The surface covered by this 119-residue nanobody was a mostly helical face of a lysozyme inhibitor LprI family protein from Methylophaga, where glutamates lay beside a hydrophobic patch. All structures and binding outcomes here were computed, not measured. Residues are numbered sequentially along each chain, not by an antibody scheme.

Target sequence: MRKTVLVMMGMGLISSIAHAESETHPCQSASDEKSMYDCLQQELKQAETKLSDVYDRLETRYKEDASELMDNPSQADYLAKAQDAWHQYRQTSCDFETYESRTGTGFGSIYTACLLEKTQQRTNYLQWFVDNP

Starting nanobody: QVQLVESGGGLVQAGGSLRLSCAASGSISDINMMGWYRQAPGKQRELVAAILSSGLRFYADSVKGRFTISRDNAKNTVYLQMNSLKPGDTAVYYCNLIDDDDLIVSKYWGQGTQVTVSS

Predicted complex (target, then binder):
Amino acid sequence: MRKTVLVMMGMGLISSIAHAESETHPCQSASDEKSMYDCLQQELKQAETKLSDVYDRLETRYKEDASELMDNPSQADYLAKAQDAWHQYRQTSCDFETYESRTGTGFGSIYTACLLEKTQQRTNYLQWFVDNP
Amino acid sequence: QVQLVESGGGLVQAGGSLRLSCAASGSISDINMMGWYRQAPGKQRELVAAILSSGLRFYADSVKGRFTISRDNAKNTVYLQMNSLKPGDTAVYYCNLIDDDDLIVSKYWGQGTQVTVSS
């Protein structure tokens, strides 16, 4: 709970507005399943772009550090391995978490929402290191 | 461990309403999802409605416009308001909670509550 509350507050602070922590999700206004799926896919693409940007900033910093220190393996190397493991975790964990809904209508949306939430959580995790060098 | 307690099921005439409640207690970390599944005899369990940590709500096509899911975060309780009930809504309704404790994901299920809609 303590750790989870911190993550939730971090996600809300990404938006920093009470609306982002409100009961209303941007895709909730979708009028049918296809519209909701398309909205969530677009949100996921945006979240993945933000994650890639944050990751690239860290990777660049740690590669510059490695060049000066001549480290092998470097912190950049460990970051890359952690990111690959996280990506596999995102996919397999969402398979696990959404298993019971897999035959229902709207499964594509539920699965996409799972990926989105985990991507935002990972972005917040990496952003902390960007902000606290 | 997390315990889920459902309540609010029962027998109701077609066109009637029921409100299901599911209260979560125990060692809850970060709720990824709370929701309702149902299972009629001889059928597979199906998702009825869910609410994610983001507040996004999902409904099965068969219940859209008739059922409303809501959550009281202070009580870790999820509700299912079921209006315009039909005999096809007859099933055991199960509460589900997916908790995430620093990437350790756990699934919890209630014992189920019977909903019977008579014609």

At the start, the binder's CDR2 residues Leu56 and Phe58 lay against the target's Met36 and Leu40. The binder's Asn32 hydrogen-bonded to target Glu97, its Ser53 and Ser54 to Glu117, and its Lys107 formed a salt bridge with Glu100. Each candidate was made from the best design so far, called the working design, and compared with it. All edits were to the binder.

Carrying I28W+N32L+D100Y, the binder was predicted to interact far more weakly than the starting design. In CDR1, Ile28 had no stable contact and Asn32 bonded to target Glu97, while Asp100 in CDR3 only grazed target Tyr89 and Lys118. The candidate had no reliable pose, so its contacts could not be read. Leucine cannot make the asparagine's hydrogen bond, but the two new aromatic residues may also have contributed.

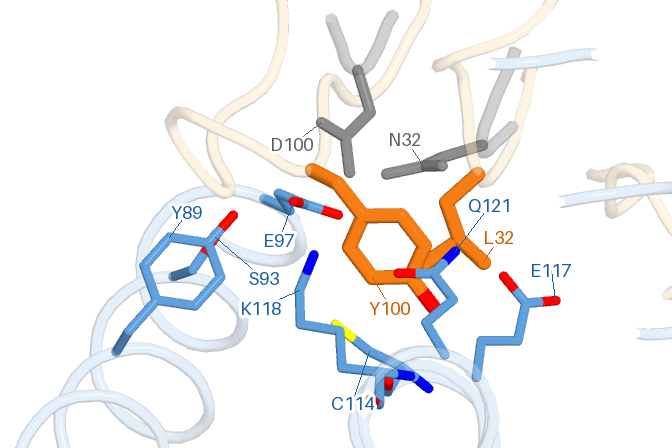
D100Y and N32L laid onto the earlier design's pose near target Tyr89, Glu97 and Lys118, with old side chains gray, new ones orange and target residues blue. Only one of the repeated predictions is pictured each time, with dashes for its possible hydrogen bonds; only those that persist from model to model count as bonds in the text.

Per the model, S29R+L52Y+L56E probably impaired recognition severely. Ser29 in CDR1 had made no lasting contact, and Leu52 in CDR2 had skimmed target Ala113 and Glu117. Leu56 had rested against target His25, Gln28, Met36 and Leu40. Again no dependable pose emerged. Placing a charge against that partly hydrophobic patch was a plausible cost, though L56E was not tested alone.

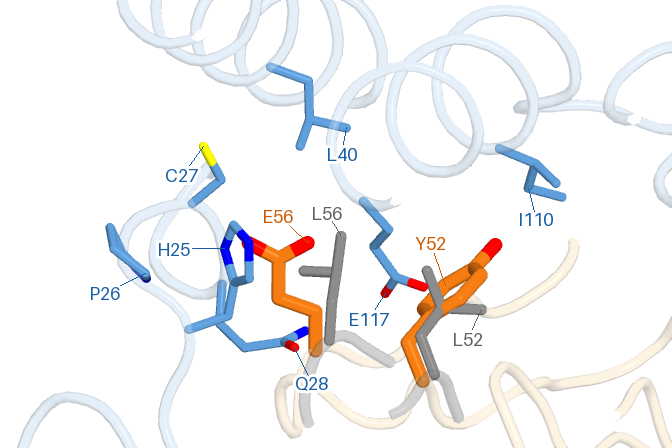
L56E and L52Y laid onto the earlier design's pose near target His25, Gln28, Leu40 and Glu117.

M33R brought a steep decline in predicted affinity. Met33 in CDR1 had no steady partner, whereas the arginine hydrogen-bonded to the backbone of target Glu97. The binder's Asn32 switched from Glu97 to Glu117, its Tyr37 gained a bond to Ser101, and its Leu103 left Tyr89. These exchanges did not readily explain so large a loss.

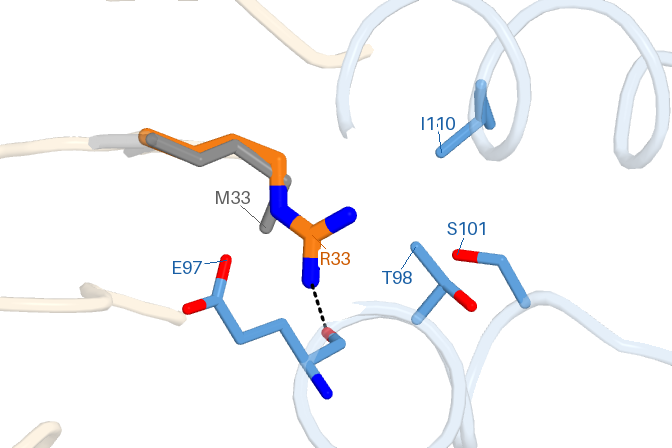
M33R with target Glu97, Thr98, Ser101 and Ile110.

Following F58L, the complex showed improved binding in the prediction. The leucine in CDR2 kept the phenylalanine's contacts with target Met36, Ser109 and Ile110 but no longer reached Leu40. In the framework, Tyr37 gained a hydrogen bond to target Ser101, while Asp61 stopped packing against Thr105. The smaller hydrophobic side chain may have let the binder sit more comfortably. This candidate became the working design.

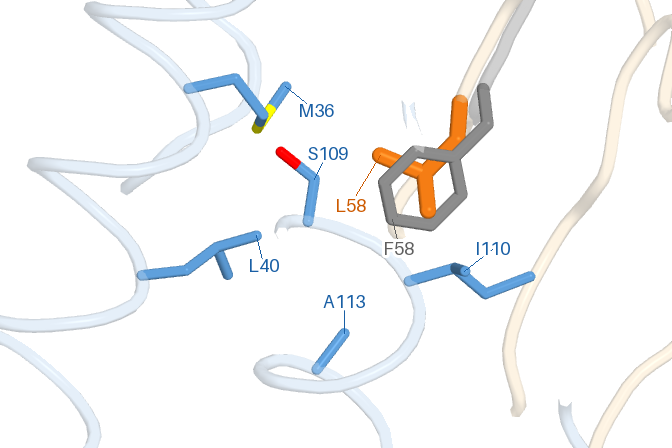
F58L with target Met36, Leu40, Ser109 and Ile110.

With N32S+M33R+L52F, the modelled interaction was stronger than that of the working design, and all three edits were carried forward. Ser32 bonded to target Glu117, where Asn32 had bonded to Glu97, and Arg33 formed a salt bridge with Glu97. Phe52 lay against target Ile110 and Ala113, whereas the leucine had by then been contacting Ala113 and Glu117. The binder's Asp100 gained a salt bridge with Lys118 but came close to the like-charged Glu97. Its Ser54 lost its bonds to Glu117, and its Leu56 left Gln28.

Since M33R alone had fared badly in the starting design, arginine's value apparently depended on its surroundings. A shorter neighbor at position 32 may have helped it pair with the glutamate, but no single edit could be credited.

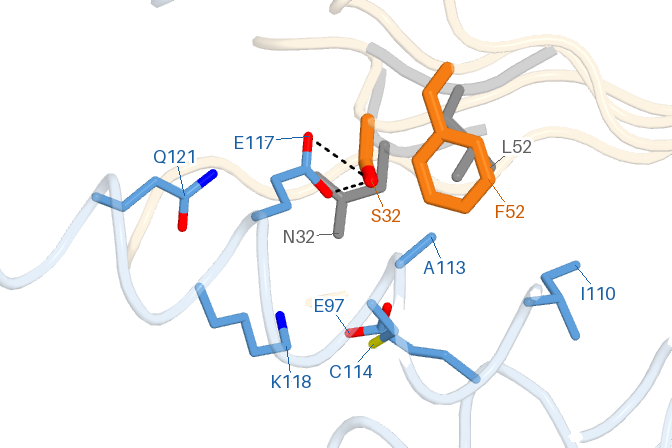
L52F and N32S with target Glu97, Ile110, Ala113 and Glu117.

The model indicated that S106N probably left recognition intact. Neither side chain at this CDR3 position had a stable target contact. Elsewhere, the binder's Arg33 traded its Glu97 salt bridge for contact with Ile110, and its Asp100 lost both the attraction to Lys118 and the unfavorable approach to Glu97. That salt bridges could vanish at no net cost cautioned against reading much into any one of them. The edit was not kept.

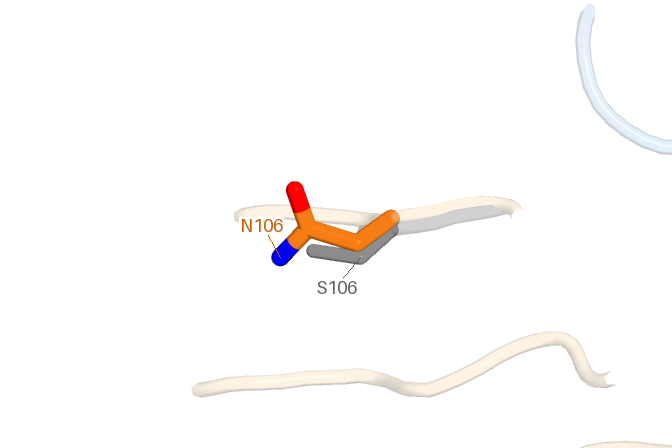
S106N, with no target residue close enough to be drawn.

For A50Q, predicted affinity fell below that of the working design. Both alanine and glutamine at this CDR2 position only brushed target Ile110. However, the binder's Phe52 lost Ile110 and its Ile98 lost Glu97, while Arg33 gained a salt bridge with Glu117 and came near the positive Lys118. The longer, polar side chain seemed to disturb its neighbors without adding a useful contact.

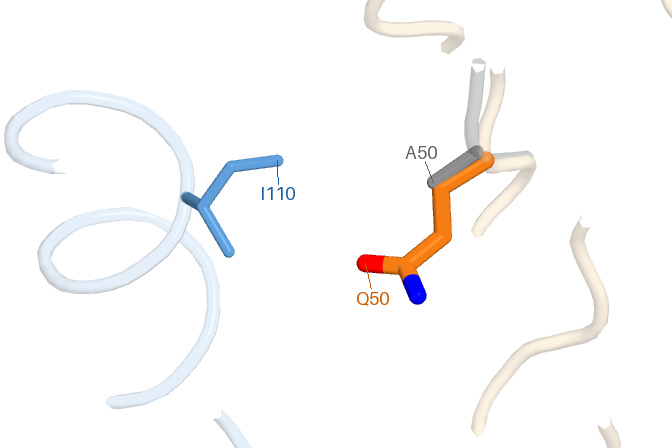
A50Q beside target Ile110.

After F52W+D102E+V105I, the computed complex showed impaired binding. Trp52 retained target Ile110 and Ala113 and added Glu117. In CDR3, Ile105 spread from target Glu97 onto Tyr89, Ser93 and Phe96, while position 102 stayed out of steady contact. The binder's Asp100 gained a hydrogen bond to Tyr89, but its Arg33 lost the Glu97 salt bridge. The extra bulk may have upset the fit despite touching more of the target.

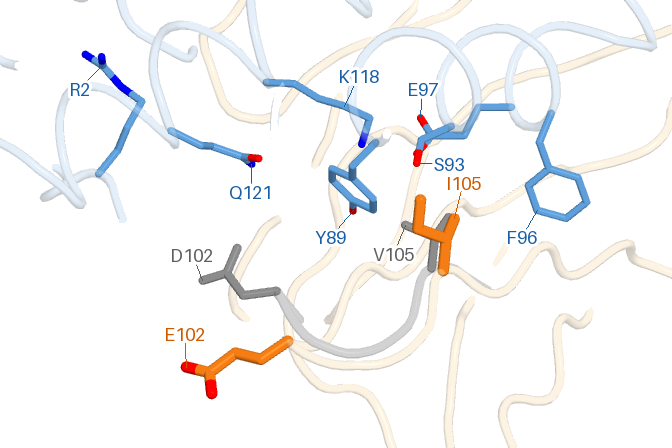
V105I and D102E with target Tyr89, Ser93, Phe96 and Glu97.

Carrying R33F+R57T+L58W, the binder formed a weaker predicted interaction than the working design, and its pose shifted. Phe33 made no lasting contact in place of the arginine's salt bridge. Thr57 in CDR2 kept its backbone bond to target Gln28 and added a side-chain bond. Trp58 left target Met36 and Ser109, bonding to Glu33 and lying against Gly106 and Ile110. The binder's Ser32 and Tyr37 lost their bonds to Glu117 and Ser101. The large ring may have displaced the binder, although the loss of Arg33 could have mattered as much.

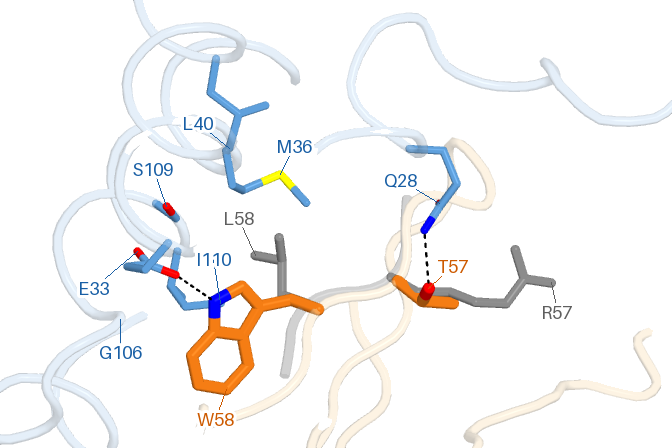
L58W and R57T with target Gln28, Glu33, Met36 and Ile110.

According to the model, D30G probably made no difference to recognition. Asp30 in CDR1 had only glanced off the target's Met1, and glycine had no steady contact. The side chain appeared dispensable, and the working design stayed as it was.

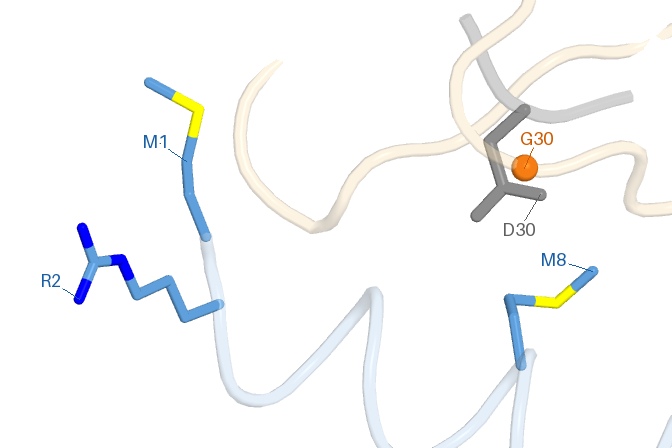
D30G near target Met1, Arg2 and Met8.

L56I+L58F+D102Q produced a large drop in expected affinity. Ile56 kept target Leu40 but lost His25 and Met36. The restored Phe58 added target Leu40 and Ala113 to the leucine's contacts, and Gln102 reached Gln121. The binder's Arg33 lost its salt bridge with Glu97. Isoleucine branches closer to the backbone than leucine and may have suited the patch less well. The return to phenylalanine also undid an edit that had helped on its own.

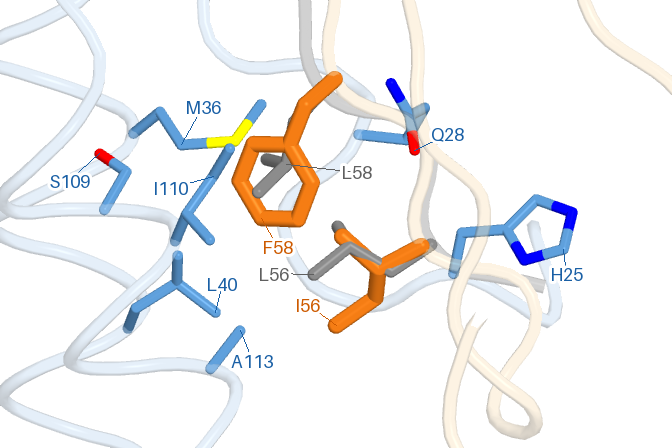
L58F and L56I with target His25, Met36, Leu40 and Ile110.

Following L103N, the complex was predicted to show improved binding, and the edit joined the working design. Leu103 in CDR3 had by this stage no stable contact, whereas the asparagine settled against target Tyr89. The binder's Asp100 also no longer sat close to the like-charged Glu97. A small polar residue may have suited this edge of the interface, seating the loop with less repulsion.

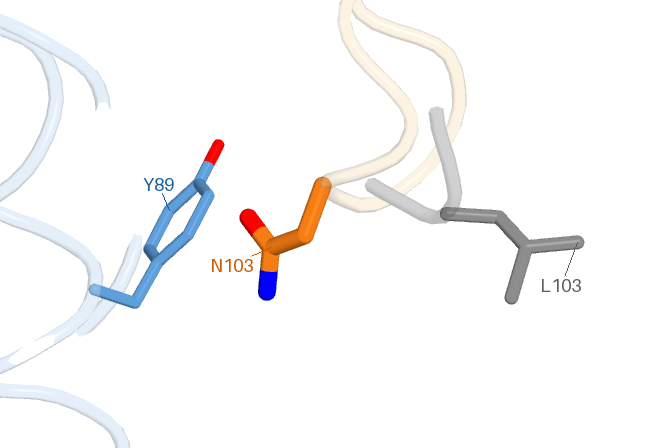
L103N beside target Tyr89.

With D99T+D102S+S106N, the modelled interaction matched that of the working design. None of these CDR3 positions held a steady target contact before or after, which probably explained the tolerance. The binder's Arg33 lost its bond to the Glu97 backbone and its Lys107 stopped packing against Glu100, without evident cost. The edits were not retained.

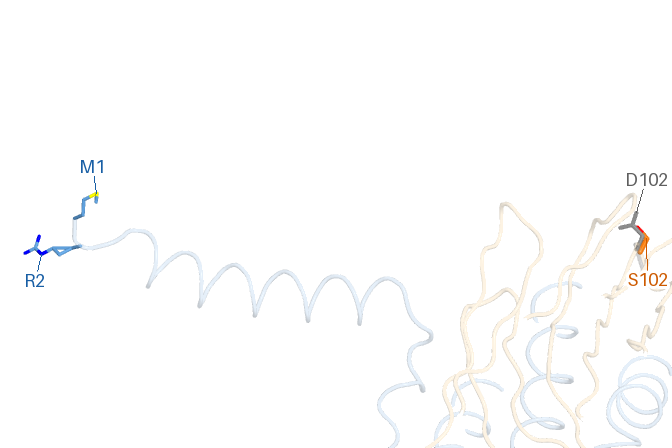
D102S near target Met1 and Arg2.

Per the model, R33Y+G55F+N103R probably impaired recognition greatly. Arg33 had held target Glu97 by a salt bridge and a bond to its backbone, Asn103 had rested on Tyr89, and Gly55 in CDR2 had lightly touched His25 and Gln28. No trustworthy pose was obtained. The lost charge at position 33 and the added bulk at 55 and 103 were all possible causes.

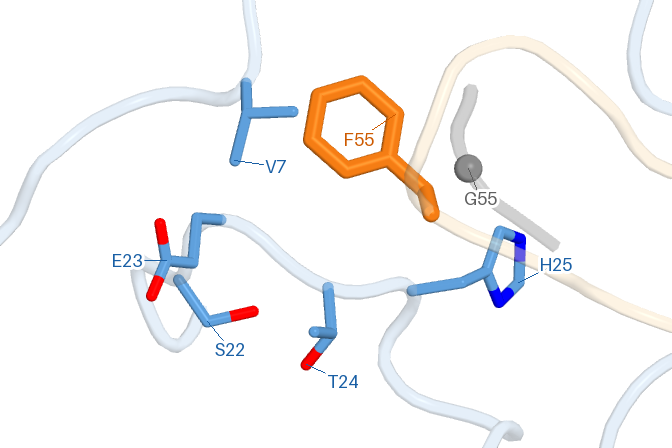
G55F laid onto the earlier design's pose near target Ser22, Glu23, Thr24 and His25.

For D30Y+R33K+L56I, predicted affinity declined sharply from that of the working design. Tyr30 gained a hydrogen bond to target Glu117, while the binder's Ser32 lost its own. Lys33 kept the positive charge but only skimmed target Glu97 and Ile110, suggesting that arginine's reach and bonding geometry mattered. Ile56 touched target His25 and Leu40 but again missed Met36. The edits' separate effects remained unresolved.

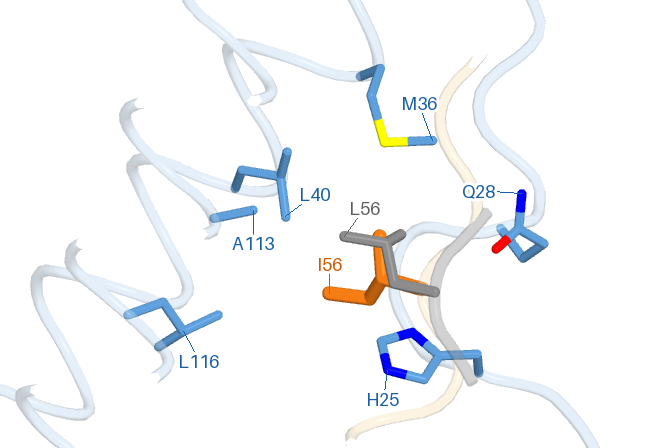
L56I with target His25, Gln28, Met36 and Leu40.

The best design overall carried N32S+M33R+L52F+F58L+L103N. It was predicted to bind far better than the start, with a confidently modelled interface.

Final nanobody: QVQLVESGGGLVQAGGSLRLSCAASGSISDISRMGWYRQAPGKQRELVAAIFSSGLRLYADSVKGRFTISRDNAKNTVYLQMNSLKPGDTAVYYCNLIDDDDNIVSKYWGQGTQVTVSS

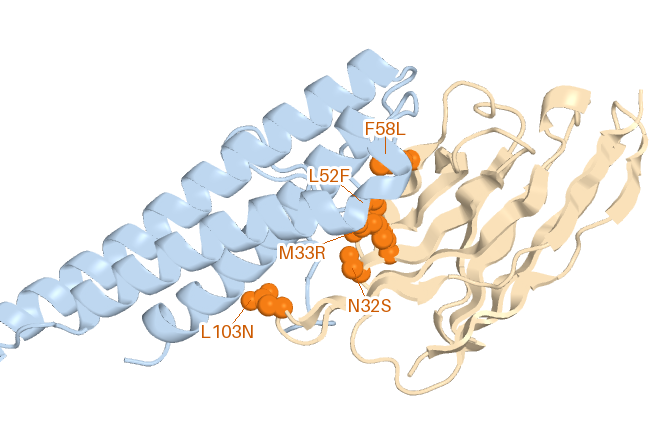
The whole final complex, with the target pale blue, the binder pale orange and side chains that differ from the start as orange spheres.

On this target, the predictions favored hydrophobic side chains of the right size in CDR2: the binder's Leu56 against target His25, Met36 and Leu40, Leu58 against Met36, Ser109 and Ile110, and Phe52 against Ile110 and Ala113. The acidic part of the target was met by hydrogen-bond donors and positive charges, with the binder's Ser32 and Ser53 on Glu117, Lys107 on Glu100, and Arg33 on Glu97. That arginine was favored only in combination with other edits. The binder's Asn103 suited the edge at Tyr89, while framework residues Tyr37, Leu47 and Trp109, never varied, covered the area around Glu100 and Ser101.

The predictions disfavored glutamine at binder position 50 and phenylalanine at 58. They also went against every candidate that replaced Leu56 or Arg33, or put tryptophan at 52 or 58, though these edits always came with others. Positions 30, 99, 102 and 106 tolerated small replacements without gain, and covering more of the target did not in itself improve predicted binding.